# Substitutions in a minibinder against a Mesomycoplasma transcription termination factor

The target is a transcription termination factor from Mesomycoplasma, or possibly one domain of it.

Target sequence: MEQVKDNFKSNSNENRLTYRKMIISILYQFELENLIVNSEVVNKKFKLNQQEKETISFIEKRYTFFRASIIKFLEKKETTWRSTKPLIRAILIFGTFELLYITKEIVINEFVELTKIYTLEEKENDYKFVNAILQKVSELFETTEKKKTN

Starting binder sequence: MKIDAELALAIFNGADEREAYILKKLIEDSAESREEAREVVRGMYEMANPEQKELAREVFGEYLQ

All structures here are computed, and every effect on binding is inferred from the modelled complexes rather than measured.

## Variant 1: A10->E

A10, in the binder's first helix, makes no steady contact with the target. Replacing it with glutamate is predicted to be advantageous, and the variant becomes the running best. E10 lies against target T64 and hydrogen-bonds to it. The longer side chain probably helps by reaching a hydroxyl group that alanine cannot engage.

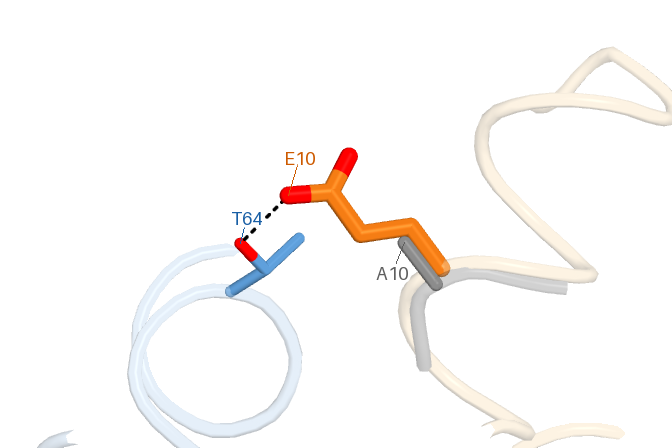
A10->E beside target T64, with the old side chain in gray, the new one in orange and the target in blue. These views use one predicted model apiece and draw its polar contacts as dashes; some don't hold up in repeat predictions, and the text doesn't count them.

## Variant 2: E28->L

E28, in the binder's second helix, only grazes target K147. Leucine here is predicted to weaken binding, so E28 stays. L28 finds no lasting partner, and target T144 trades its contact with binder K25 for one with binder Y21. Losing a negative charge near a lysine may be the cost, though so faint a contact is thin evidence.

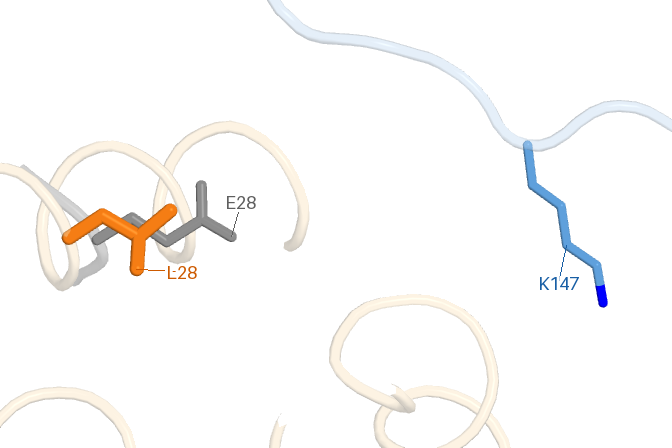
E28->L, shown with target K147.

## Variant 3: L26->M

Binder L26, also in the second helix, rests against target K72. The change to methionine is predicted to strengthen binding and is carried forward. M26 contacts target F65, A68 and L140, while binder Y21 loses touch with target K148. The unbranched, flexible side chain appears to reach a nonpolar patch that leucine misses.

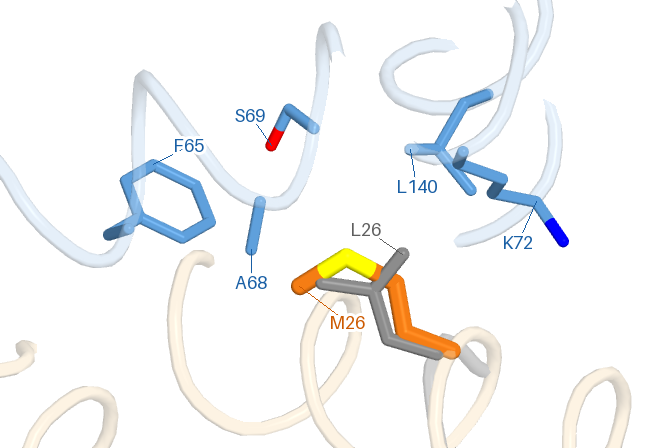
L26->M among target F65, A68, S69, K72 and L140.

## Variant 4: I22->N

I22, in the binder's second helix, sits against target F65, L140, F141 and T144. Asparagine is predicted to be severely damaging, and the running best keeps I22. The variant cannot be placed on the target with confidence, so its contacts are unknown. A polar amide in this largely hydrophobic site would likely shed water without finding enough hydrogen bonds in return.

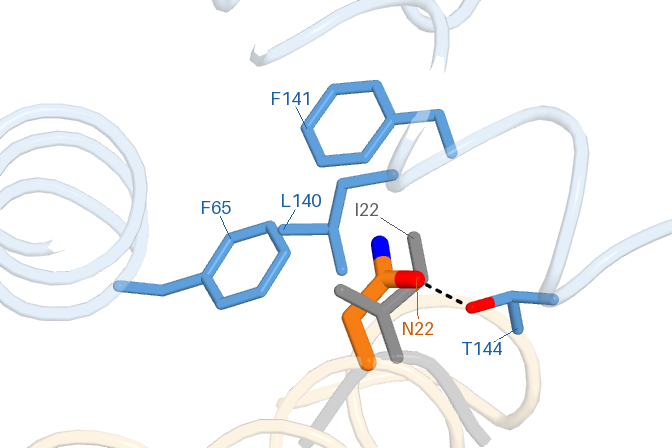
I22->N with target F65, L140, F141 and T144.

## Variant 5: I11->T

In the binder's first helix, I11 touches target T64 and F65. Substituting threonine is predicted to weaken binding greatly and is not retained. T11 still meets F65 but no longer T64. Threonine shares isoleucine's branched shape but is shorter and carries a hydroxyl, so both lost bulk and added polarity may count against it.

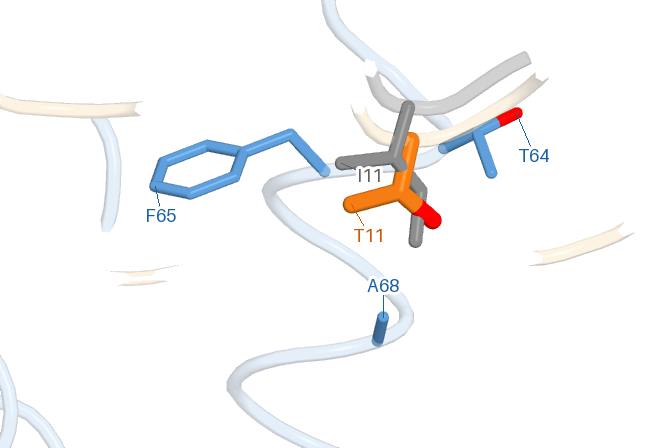
I11->T near target T64, F65 and A68.

## Variant 6: E17->Q

E17, early in the binder's second helix, forms a salt bridge with target K148 in the starting model but has no steady contact in the running best. Glutamine is predicted to be tolerated, with no real gain, and E17 remains. Q17 is just as unengaged, suggesting that the charge here contributes little.

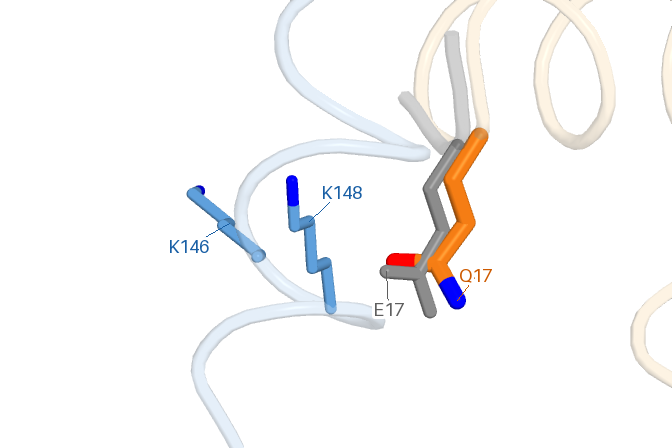
E17->Q, shown with target K146 and K148.

## Variant 7: G14->P and A15->L

Both positions lie in the loop between the binder's first two helices. G14 makes a backbone hydrogen bond to target R62, and A15 has no steady partner. Together the substitutions are predicted to strengthen binding greatly, and both enter the running best.

P14 keeps the backbone hydrogen bond and also nestles against target K61 and R62. L15 lands on target F65, while binder M26 shifts from F65 to target S69. Proline may stiffen the loop as leucine adds hydrophobic contact with the aromatic ring, but their shares of the gain cannot be separated.

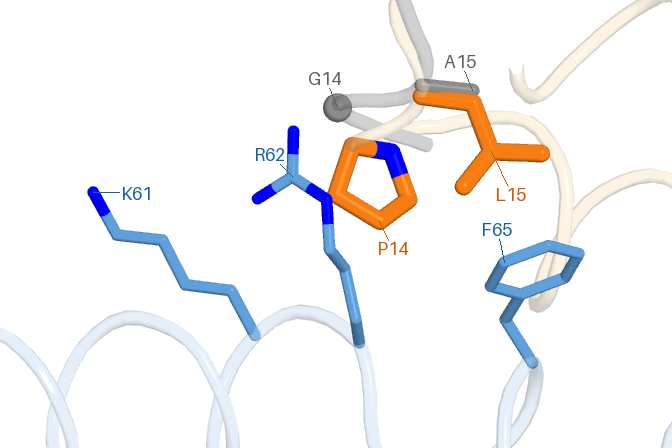
G14->P and A15->L with target K61, R62 and F65.

## Variant 8: M26->G

Binder M26 now contacts target A68, S69 and L140. Glycine in its place is predicted to be highly damaging, so methionine stays. G26 makes no steady contact, and binder P14 stops pressing on target R62. Removing the side chain presumably leaves the patch uncovered, and glycine may also loosen the helix.

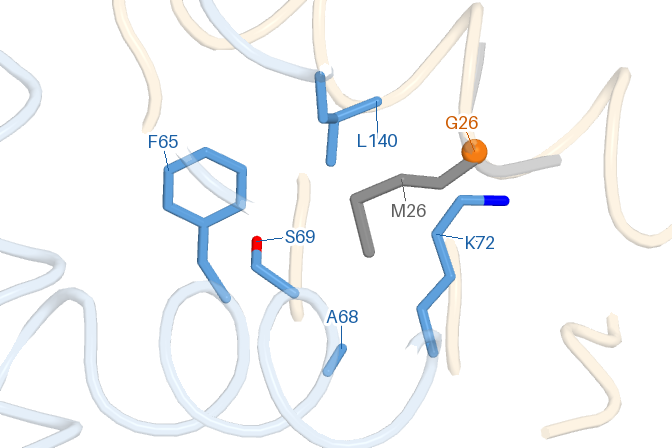
M26->G among target F65, A68, S69, K72 and L140.

## Variant 9: L15->G and M26->L

In the binder, loop residue L15 covers target F65, and M26 meets target A68, S69 and L140. Changing both is predicted to weaken binding sharply, and neither substitution is kept.

G15 has no steady contact, and L26 returns to target K72. Binder P14 also loses its contact with target K61 and its backbone hydrogen bond to R62. Variant 3 suggests that leucine at 26 accounts for some of the loss. A more flexible loop with less cover over F65 may add to it, but that effect is not isolated.

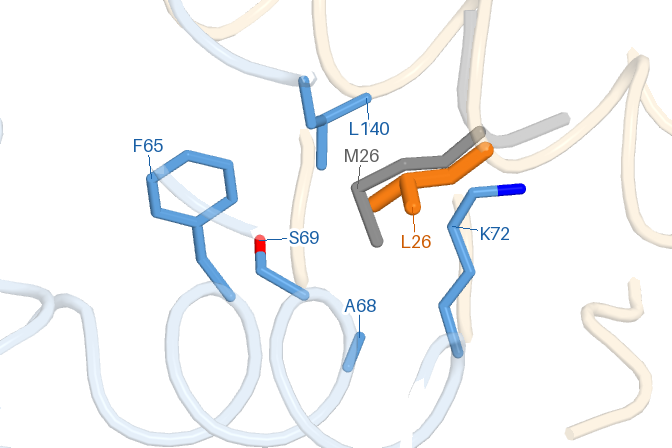
The M26->L substitution of this pair, with target F65, A68, S69, K72 and L140.

## Variant 10: K25->E

K25, in the binder's second helix, leans on target L140. Reversing its charge is predicted to be neutral, leaving the running best unchanged. E25 keeps the L140 contact and forms a salt bridge with target K147, and binder M26 regains target F65. The new ion pair brings no clear benefit, perhaps because water competes well for exposed charges.

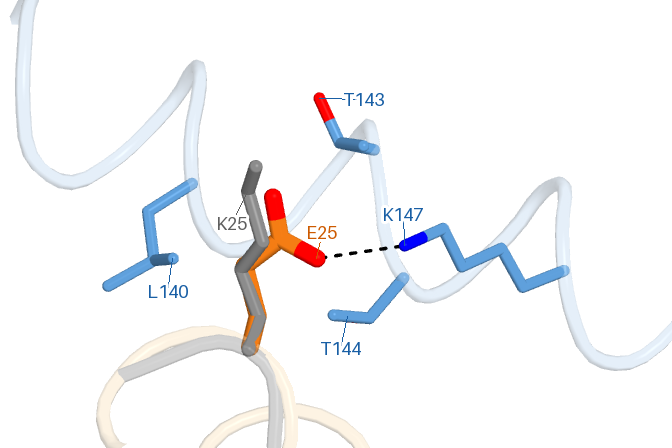
K25->E with target L140, T143, T144 and K147.

## Variant 11: R18->V and E58->I

R18, in the binder's second helix, lies against target L100 and E145, with a hydrogen bond to the L100 backbone and a salt bridge to E145. Binder E58, in the fourth helix, has no steady target contact. The pair is predicted to be tolerated but offers no advantage and is not carried forward.

V18 gives up the arginine's interactions and touches target K148 instead, while I58 stays out of the interface. The contacts do not explain why this costs so little. R18 may matter less than its bonds suggest, or the substitutions may offset each other.

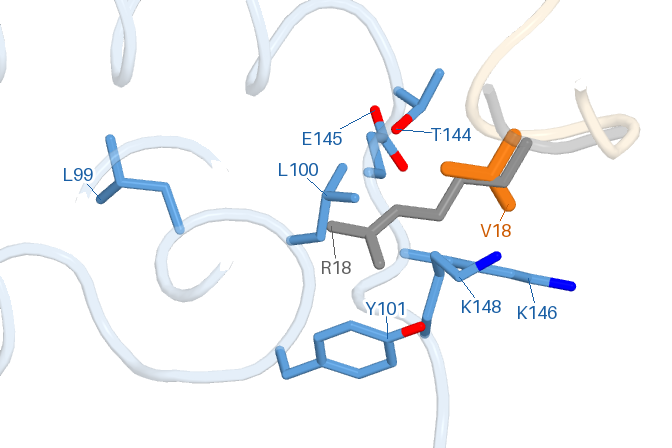
The R18->V substitution of this pair, with target L99, L100, Y101, T144, E145, K146 and K148.

## Variant 12: D16->N and D29->E

Binder D16, in the loop, brushes target R62. Binder D29, in the second helix, rests on target K72 and forms a salt bridge with it. These substitutions are predicted to leave binding essentially unchanged, and both aspartates stay.

N16 remains marginal, and E29 preserves the salt bridge without the close packing. Binder K25 picks up target T143, while binder R18 loses its salt bridge to target E145. Keeping an acid opposite K72 plausibly limits the effect.

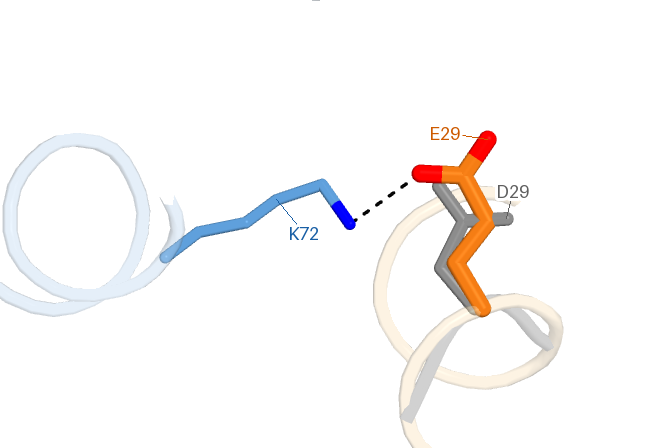
The D29->E substitution of this pair, beside target K72.

## Variant 13: D29->E and E58->K

The binder's D29, paired with target K72, again becomes glutamate, this time alongside a charge reversal at its unengaged E58. The combination is predicted to be tolerated, and the running best stands. E29 again bridges to K72, and K58 finds no steady partner. Together with variant 12, this suggests that either acid serves at position 29.

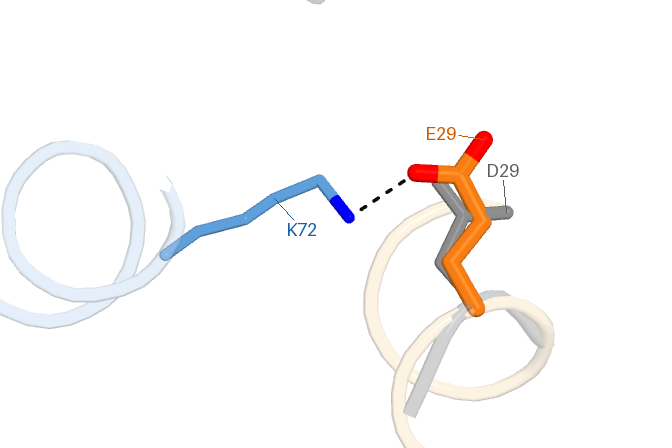
D29->E from this variant, shown with target K72.

## Variant 14: D29->Y

Tyrosine replaces binder D29, the salt-bridge partner of target K72. This is predicted to be damaging and is dropped.

Y29 lies against target K72 and L140. Binder K25 gains a hydrogen bond to the backbone of target E142, and binder M26 reaches target F65. However, binder P14 no longer packs against target R62, and binder R18 loses its bridge to target E145. The added contacts apparently fail to repay these losses and the missing charge opposite K72.

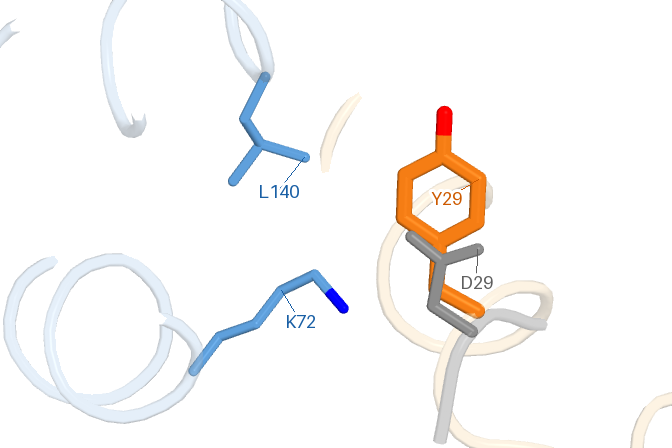
D29->Y with target K72 and L140.

## Variant 15: D29->L

Leucine takes the place of binder D29, which both touches and pairs with target K72. Binding is predicted to weaken, so D29 is retained. L29 still touches K72, and binder M26 adds target F65, but the salt bridge is gone. Both uncharged replacements fare worse while glutamate is tolerated, which points to charge as the useful feature here.

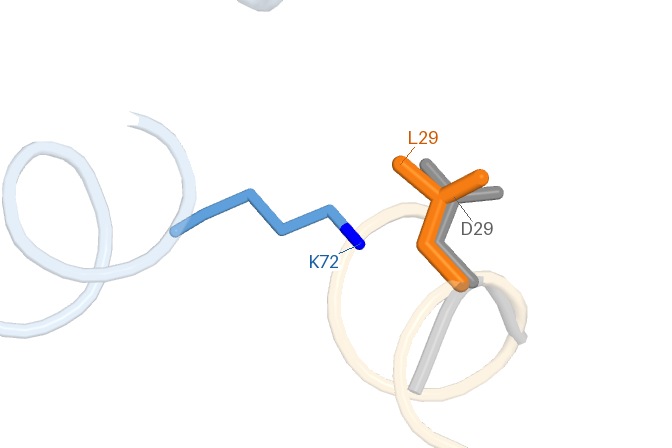
D29->L beside target K72.

## Variant 16: L7->Y

L7, in the binder's first helix, makes only glancing contact with target T64. Tyrosine is predicted to be neutral and is not adopted. Y7 settles against T64, and binder M26 again touches target F65. The extra contact may be too peripheral to matter, as binder E10 and I11 already engage T64.

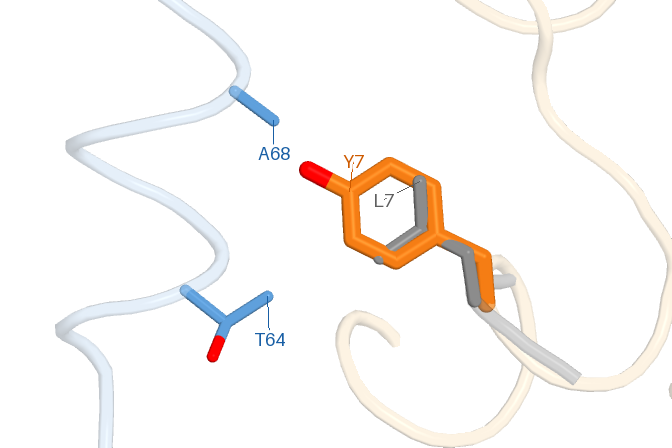
L7->Y near target T64 and A68.

## Variant 17: I11->V

Binder I11, which contacts target T64 and F65, is shortened by one carbon to valine. The substitution is predicted to weaken binding, and isoleucine stays. V11 keeps both partners, and binder M26 gains F65, so the contacts alone do not explain the loss. Valine probably fills the space less snugly. Its penalty is milder than threonine's, consistent with both size and hydrophobicity mattering.

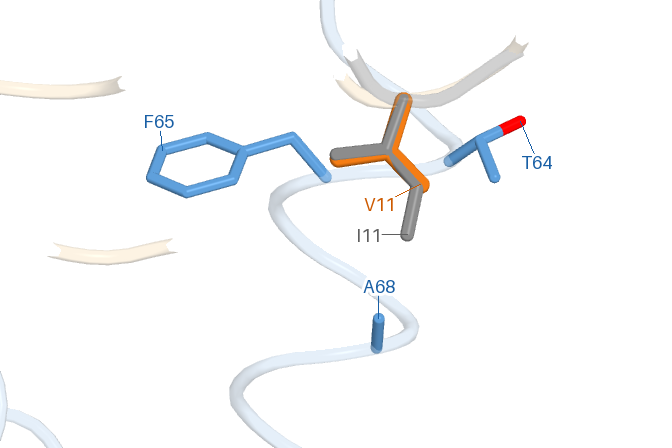
I11->V with target T64, F65 and A68.

## The overall best design

The best design is variant 7, which carries A10->E, G14->P, A15->L and L26->M. It is predicted to bind far more strongly than the starting design, and its interface is modelled with confidence.

Final binder sequence: MKIDAELALEIFNPLDEREAYILKKMIEDSAESREEAREVVRGMYEMANPEQKELAREVFGEYLQ

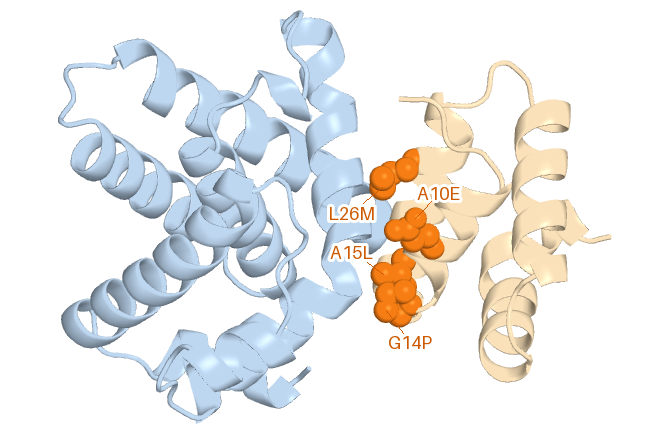
The final complex, with the target in pale blue, the binder in pale orange and the side chains that differ from the start as orange spheres.

## What this target wants from a binder

The predictions favor well-fitted hydrophobic side chains over the surface around target F65 and L140. On the binder, that means isoleucine at 11 against T64 and F65, isoleucine at 22 against F65, L140, F141 and T144, and methionine at 26 against A68, S69 and L140. In the binder's loop, P14 and L15 are favored as a pair, covering target K61, R62 and F65.

Around this core, the predictions favor binder E10 hydrogen-bonding to target T64 and an acid at 29 opposite target K72. Binder M1 also contacts target A68, I71 and E75, and binder E19 forms a salt bridge with target R62, but neither is varied. The substitutions tried at binder positions 7, 16, 17, 18, 25 and 58, some only in pairs, make little predicted difference.

The models argue against smaller or polar residues at binder positions 11 and 22, glycine or leucine at 26, leucine at 28 and uncharged residues at 29. An added contact or salt bridge at the rim does not by itself promise stronger predicted binding.